The starting design is a 69-residue minibinder modelled against an ImmA/IrrE family metallo-endopeptidase from Weeksellaceae.

Target sequence: MINYDIERIVNGIIEKTKISKVPVDIETICLNYDISLEPLDADDTLSGFFLVNDNRKKIIGYNKTHSENRVRFTIAHELGHFQLHCKKDQNFFIDKSSKFFRNELSSSGILKQEREANAFAAALLMPINILEKELDKIDNKGDSNEIISKLSKKFKVSEDSMKFRLINLGIIDPN

Starting binder: MKASVRIYPEGVDVKAEASIDVDKLDENNEELRRIARIIADVIERHFGEDPERSTFRIPLDGYTLFITV

Predicted structure:
């Protein structure tokens, strides 16, 4: 399911940074937002993090031992948190300080922020207008696996990320 | 399960959040200690501040973890 508010925000970023080609240059986008990228050698448990000091200095750290496509998604995901969640005084809690059930509103709010950051990353790395143009170039539009494979390589995203993007846009069937 | 974990470095005015595969965390919190050490090193390099006592407060499900690096 497409989040149209996030798509609108991402389209504004693409226009501001003049992105017209894929794979999207996530490093240049971060540079335009004064975000420093810090490659880290970490075990598989850590994907990335962001640090912010009163919105003056912003850093995204990422695990450089992960694949290029995974690193790109991690950076886009953390940028999503900067764009969507830091400027509105929202909390980034997995959990509250006291006992509560998973179904509490605060837990649902945390999961929503993660889904929004993922939706932001997908929209930024696989922009709908460029994706539609690239899809028009594919001769065998009936083979979902071939579409996923070709587009994931061109956009430098995982096949799972491209599959979910195409399903959410209604371009391919989930089954 | 991947999750964003809010991390509060003590003694510095920095907000931190880490994307972690929580299924890979160990019972002794050694993975979280390693992650906190990585974040502390980055804070020092970029903000010029040594986190006082190198302590990190991490709110989790039903408790708060304090890690000293």
């Amino acid at each position: 399911m497409i989040n149209y508010d996030i798509e609108r925000i991402v389209n504004g970023i693409i226009e501001k940074t003049k992105i017209s080609k894929v794979p999207v240059d996530i490093e240049t986008i971060c540079l335009n937002y004064d975000i420093s990228l810090e490659p880290l050698d970490a075990d598989d448990t850590l994907s990335g993090f962001f640090l912010v000091n009163d919105n003056r200095k912003k850093i995204i750290g990422y695990n450089k031992t992960h694949s290029e496509n995974r690193v790109r998604f991690t950076i886009a995901h953390e940028l999503g948190h900067f764009q969507l969640h830091c400027k509105k005084d929202q909390n980034f809690f997995i959990d509250k300080s006291s006992k509560f059930f998973r179904n509490e509103l605060s837990s649902s709010g945390i999961l929503k922020q993660e889904r929004e950051a993922n939706a932001f990353a997908a929209a930024l790395l696989m922009p709908i207008n460029i994706l539609e143009k690239e899809l028009d170039k594919i001769d065998n539009k009936g083979d979902s696996n071939e579409i996923i494979s070709k587009l994931s390589k061109k956009f430098k995203v995982s096949e799972d990320s491209m599959k979910f993007r195409l399903i959410n846009l209604g371009i391919i069937d989930p089954n | 399960m991947k999750a964003s974990v809010r991390i509060y470095p003590e003694g510095v005015d920095v907000k931190a959040e880490a994307s972690i595969d929580v299924d890979k965390l160990d019972e002794n919190n050694e993975e979280l200690r390693r992650i906190a050490r990585i974040i502390a090193d980055v804070i020092e390099r970029h903000f010029g501040e040594d986190p006082e006592r190198s302590t990190f407060r991490i709110p989790l499900d039903g408790y708060t973890l304090f890690i000293t690096v």

Every structure and binding outcome here is a computational prediction, and none comes from an experiment.

The binder's second strand pairs with a target strand, making backbone hydrogen bonds to target Ser47, Gly48, Phe50 and Val52. Its first helix covers a hydrophobic patch formed by target Leu40, Leu46, Phe49, Leu51 and Ile59. Around the edge, basic side chains form salt bridges with target Glu38, Asp43 and Asp44. This design is the current lead as we begin, and all mutations are in the binder.

## Mutant 1

Alanine 3 goes to isoleucine and lysine 24 to glutamate. Ala3 has no lasting target contact, while Lys24 pairs with target Asp44 and rests on Thr45. Computed binding drops sharply. No reliable pose emerges, but placing an acid beside target Asp44 plausibly turns attraction into repulsion.

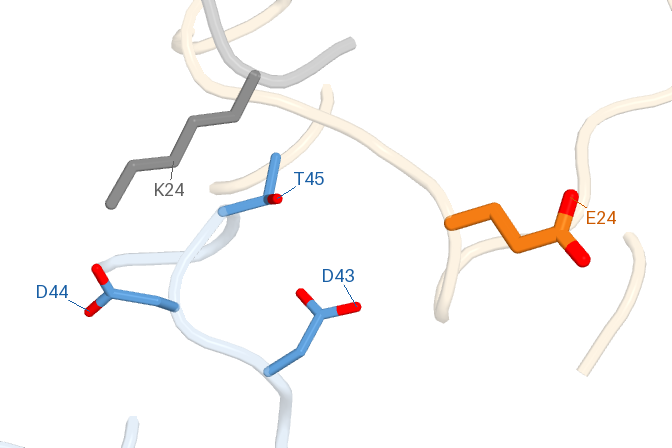
Lysine 24 to glutamate, overlaid on the lead's pose, with the old side chain gray, the new one orange, and target Asp43, Asp44 and Thr45 blue. The close-ups each come from a single predicted structure, whose polar contacts are dashed; the text counts only contacts that most of the models share.

## Mutant 2

The mutations are arginine 6 to methionine, glutamate 17 to tryptophan, isoleucine 20 to tyrosine and isoleucine 35 to methionine. Glu17 lies against target Phe50 and Ile35 against target Leu46; the others make little or no contact. This mutant is expected to be a much weaker binder. Its placement is uncertain, though two bulky rings may crowd the pairing strand.

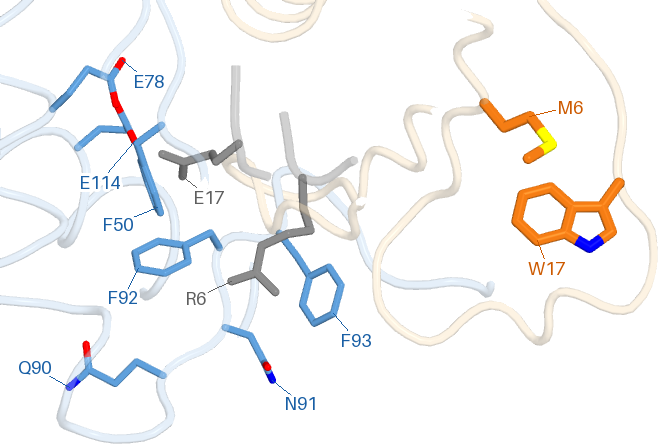
Glutamate 17 to tryptophan and arginine 6 to methionine, overlaid on the lead's pose near target Phe50, Glu78 and Glu114.

## Mutant 3

Serine 4, hydrogen-bonded to target Glu114, goes to proline, and aspartate 13, near target Asp54, goes to tyrosine. The pair is computed to be unfavorable. There is no dependable structure to inspect, but proline lacks both the hydroxyl and a backbone NH, and may disturb the first strand.

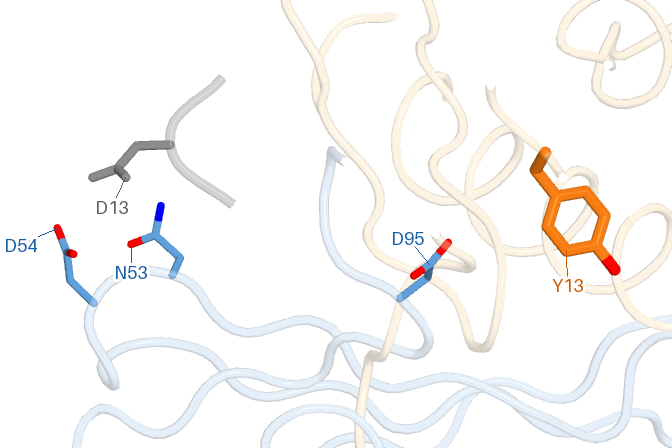
Aspartate 13 to tyrosine, overlaid on the lead's pose beside target Asn53, Asp54 and Asp95.

## Mutant 4

Alanine 16 goes to leucine and valine 42 to isoleucine. Ala16 grazes target Phe50 and Leu51, while Val42 sits against target Glu38, Phe49 and Leu51. These mutations are expected to reduce affinity greatly. The pose is unresolved; perhaps the two larger side chains together overfill the space around target Leu51.

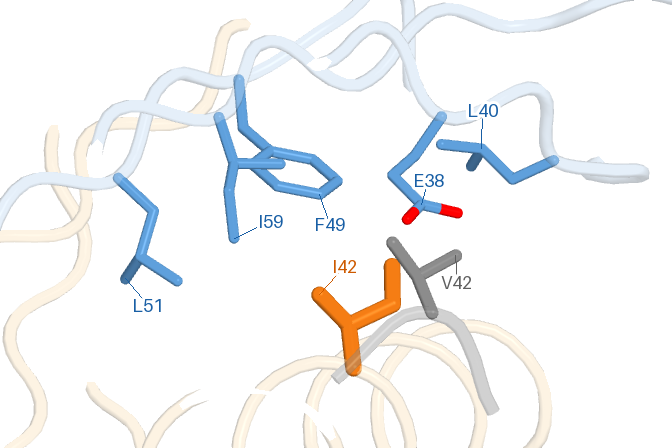
Valine 42 to isoleucine among target Glu38, Phe49 and Leu51.

## Mutant 5

Here lysine 24 goes to threonine, leucine 25 to histidine, glutamate 31 to threonine and arginine 45 to lysine. The first three lie by target Thr45, and Arg45 pairs with target Glu38. Computed binding goes down. With no trustworthy pose, losing the salt bridge from Lys24 to target Asp44 is only one possible cause.

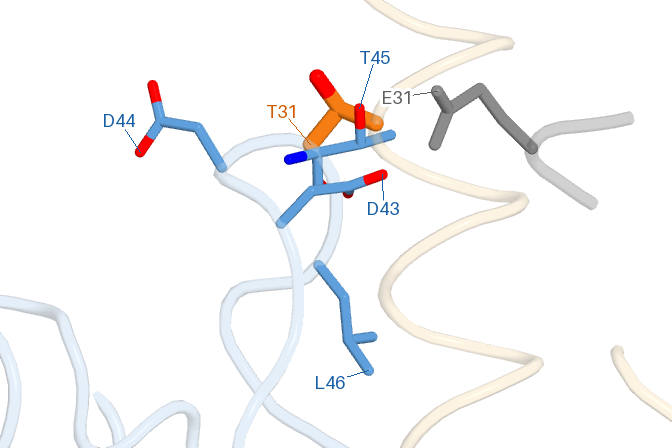
Glutamate 31 to threonine, overlaid on the lead's pose near target Asp43 and Thr45.

## Mutant 6

Histidine 46 goes to arginine and tyrosine 63 to aspartate. His46 hydrogen-bonds to target Glu38 and touches Lys57 and Ile59; Tyr63 has no regular target partner. The mutant is superior by the score and becomes the current lead.

Arg46 forms a salt bridge with target Glu38 and a hydrogen bond to the backbone of target Leu37, while Val42 now reaches target Ile59. Since Asp63 makes no contact, the new charge pair is the likelier cause, though it is not tested alone.

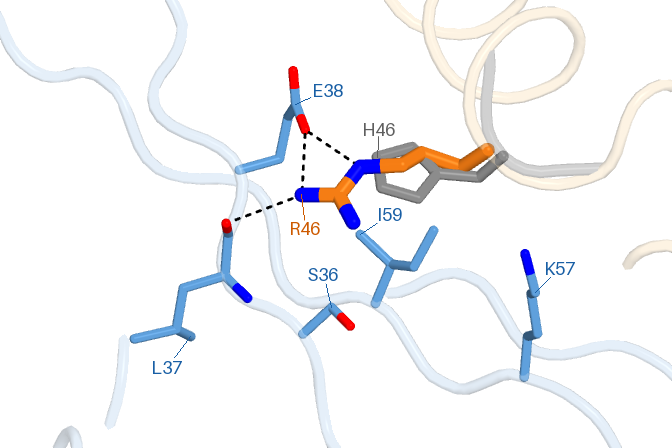
Histidine 46 to arginine beside target Leu37, Glu38, Lys57 and Ile59.

## Mutant 7

Glutamate 17 goes to leucine, glutamate 31 to arginine, valine 42 to arginine and arginine 45 to serine. On the target, these meet Phe50, Thr45, the hydrophobic patch and Glu38, respectively. The combination is computed to be highly unfavorable. No clear binding mode appears, and burying a charge at position 42 is a reasonable suspect.

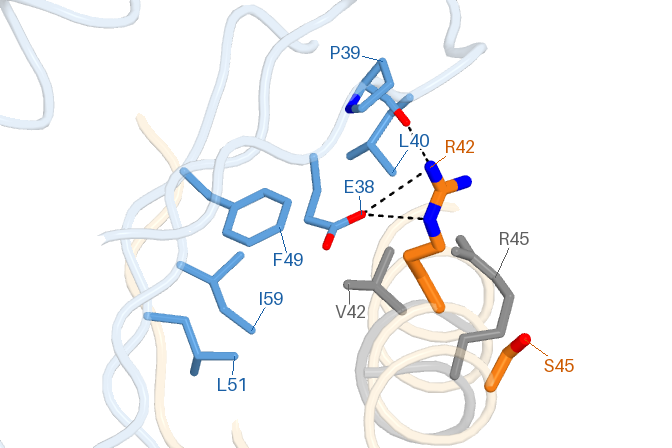
Valine 42 to arginine and arginine 45 to serine, with target Glu38, Phe49, Leu51 and Ile59.

## Mutant 8

Aspartate 21, whose backbone bonds to target Thr45, goes to serine. Isoleucine 38, which covers target Leu40, Ala42 and Leu46, goes to lysine. Computed binding falls steeply. The complex cannot be placed reliably, but a charged amine probably suits this nonpolar surface poorly.

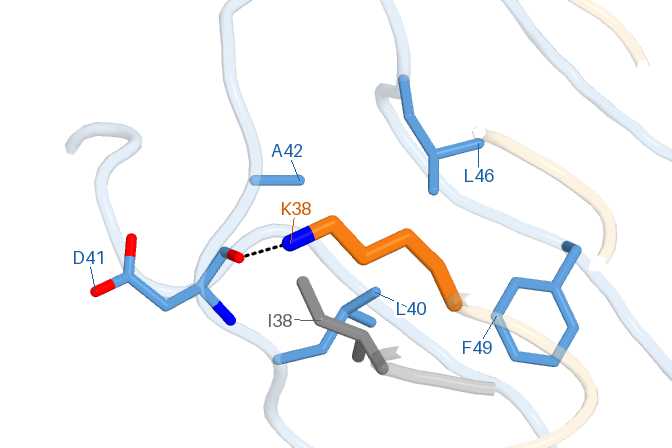
Isoleucine 38 to lysine near target Leu40, Ala42 and Leu46.

## Mutant 9

Lysine 15 goes to leucine and glutamate 17 to valine. Lys15 touches target Val52, while Glu17 lies against target His81 and Phe92, close to Glu114. The mutations are expected to enhance affinity, and both join the current lead.

The backbone bonds at both positions survive. Leu15 nestles among target Phe50, Val52, Phe92 and Phe101, and Val17 rests on Phe50. Nonpolar side chains probably suit this aromatic face, and removing an acid may ease repulsion from target Glu114.

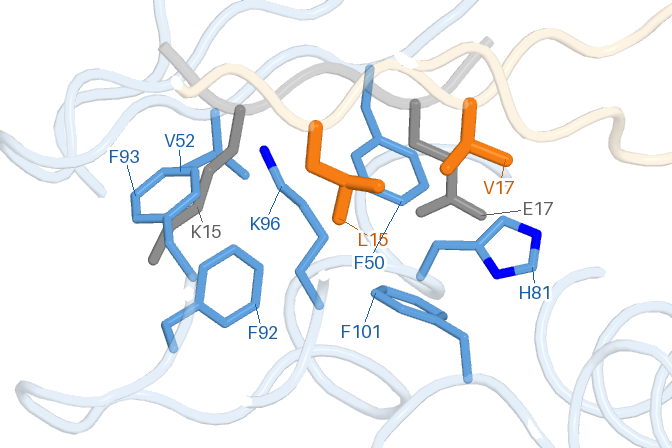
Lysine 15 to leucine and glutamate 17 to valine, with target Phe50, Val52, Phe92 and Phe101.

## Mutant 10

Arginine 6, touching target Phe101, and arginine 45, paired with target Glu38, both go to tyrosine. Computed binding hardly moves, so the current lead stays. Tyr6 contacts target Leu105 and hydrogen-bonds to Gln113, while Tyr45 only brushes target Glu38. The new contacts may offset the lost salt bridge.

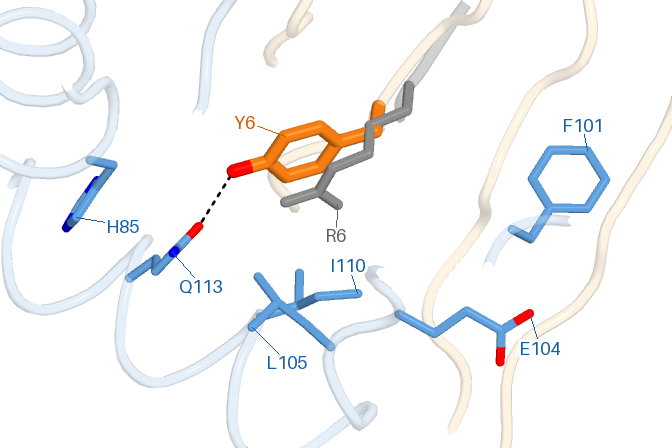
Arginine 6 to tyrosine near target Phe101, Leu105 and Gln113.

## Mutant 11

Glutamate 31 goes to serine, phenylalanine 47 to leucine, leucine 65 to arginine and isoleucine 67 to valine. Glu31 hydrogen-bonds to target Thr45 near Asp43, and Phe47 touches target Leu51, Asn53, Lys57 and Ile59. The other two lack stable target contacts. This mutant is expected to be a stronger binder and takes over as the current lead.

Ser31 just grazes target Thr45, Leu47 keeps the ring's partners except Leu51, and binder Glu49 gains a hydrogen bond to target Asn53. Less repulsion from target Asp43 may help, but the four effects cannot be separated.

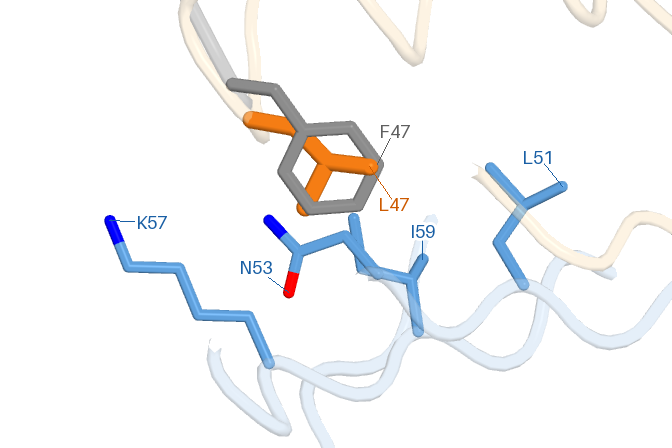
Phenylalanine 47 to leucine among target Leu51, Asn53, Lys57 and Ile59.

## Mutant 12

The mutations are lysine 2 to arginine, alanine 16 to leucine, arginine 34 to lysine and isoleucine 35 to leucine. Their target neighbours include Arg70, Leu51, Asp43 and Leu46, respectively. Predicted affinity is about unchanged, and none is kept.

Leu16 gains packing against target Phe49 and Leu51, perhaps balancing the salt bridge lost at position 34. Its tolerance here points suspicion toward Ile42 in mutant 4, although the backgrounds differ.

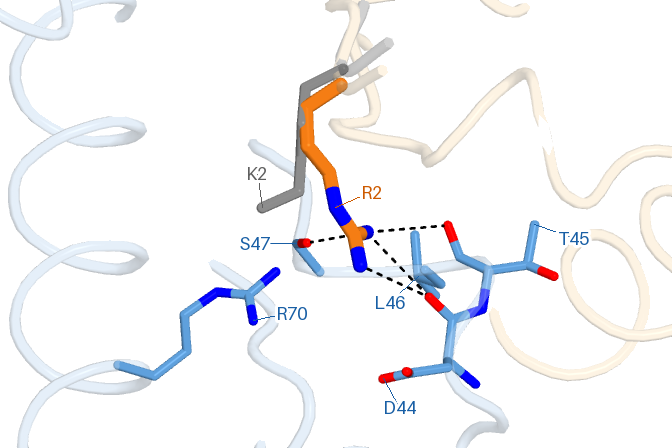
Lysine 2 to arginine near target Ser47 and Arg70.

## Mutant 13

Aspartate 13, now backbone-bonded to target Asp54, goes to tyrosine, and lysine 24, paired with target Asp44, goes to histidine. The mutant is inferior by the score. Tyr13 keeps its backbone bond and adds contacts with target Lys96, but His24 loses the salt bridge, which may outweigh those gains.

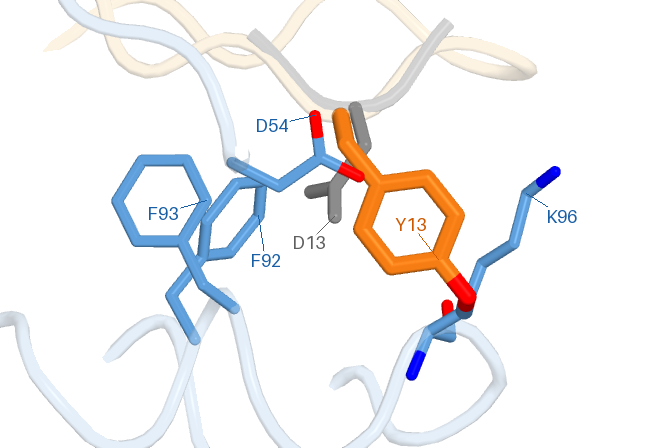
Aspartate 13 to tyrosine beside target Asp54 and Lys96.

## Mutant 14

Serine 4 goes to proline, aspartate 13 to glutamate, valine 17 to serine and glutamate 44 to arginine. Ser4 hydrogen-bonds to target His81 and Glu114, Asp13 and Val17 bond to the target backbone at Asp54 and Phe50, and Glu44 has no target partner. Computed binding goes down markedly.

Pro4 touches target Ile110 and Glu114 without the hydrogen bonds, and Glu13 loses its backbone bond, while Ser17 stays paired. The lost bonds probably contribute, consistent with the earlier proline mutant.

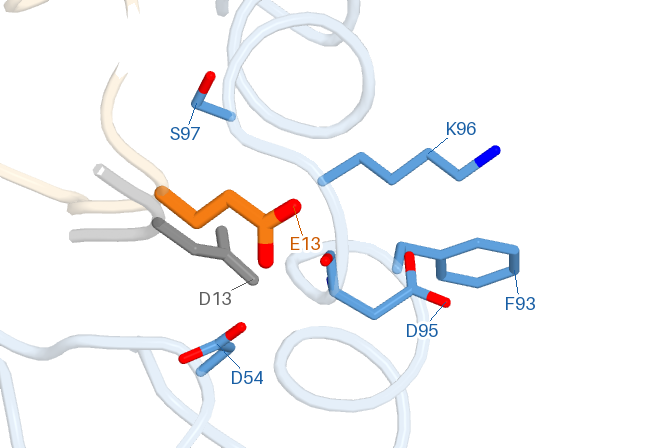
Aspartate 13 to glutamate near target Asp54, Asp95 and Lys96.

## Mutant 15

Valine 12 goes to tryptophan, serine 19 to leucine, lysine 24 to histidine and serine 31 to tyrosine. Ser19 hydrogen-bonds to target Glu78 and Lys24 pairs with target Asp44; the others make little or no contact. The set is expected to reduce affinity.

Leu19 reaches target His77 and Tyr31 bonds to target Thr45, but the links to target Glu78 and Asp44 disappear. The new contacts apparently do not repay those polar losses.

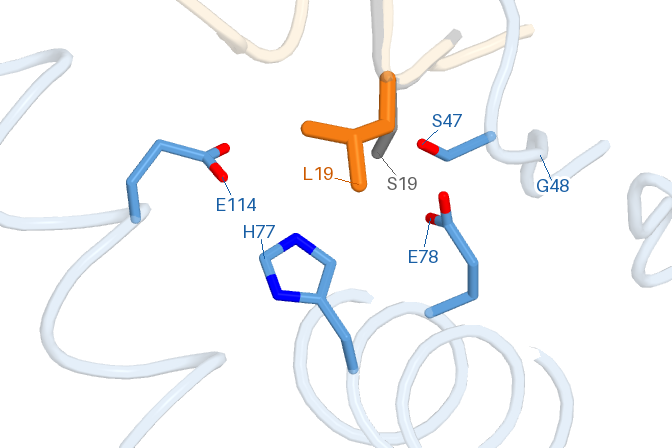
Serine 19 to leucine beside target Ser47, His77 and Glu78.

## What this target wants

The best design is mutant 11, which also carries the mutations of mutants 6 and 9. It is expected to be a much stronger binder than the start, and its interface is predicted with confidence.

Final binder: MKASVRIYPEGVDVLAVASIDVDKLDENNESLRRIARIIADVIERRLGEDPERSTFRIPLDGDTRFVTV

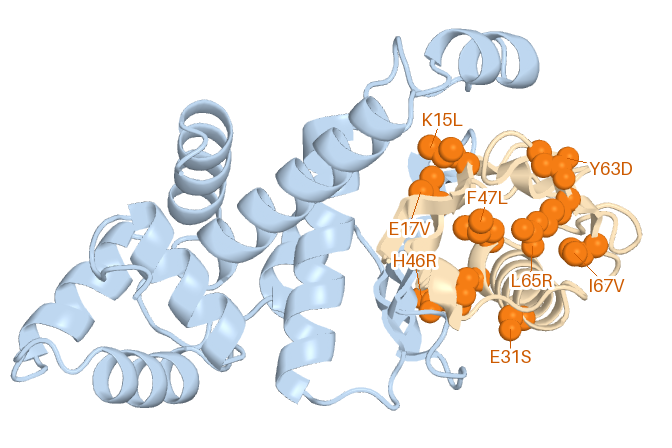
The final complex, with the target pale blue, the binder pale orange and the side chains that differ from the start as orange spheres.

The predictions favor a binder strand paired along target Ser47 to Val52, with leucine at 15 and valine at 17 beside the target's aromatic residues. They favor small hydrogen-bonding serines at 4 and 19, facing target Glu114 and Glu78. On the helix, they favor aliphatic side chains at 35, 38, 39, 42 and 47 over the hydrophobic patch. At the acidic edge, the preferred design has Lys24 by target Asp44, Arg46 by target Glu38 and a neutral serine at 31.

The predictions disfavor charges at 38 or 42, proline at 4 and replacing Lys24. Because every mutant combines several mutations, these preferences for individual positions remain inferences.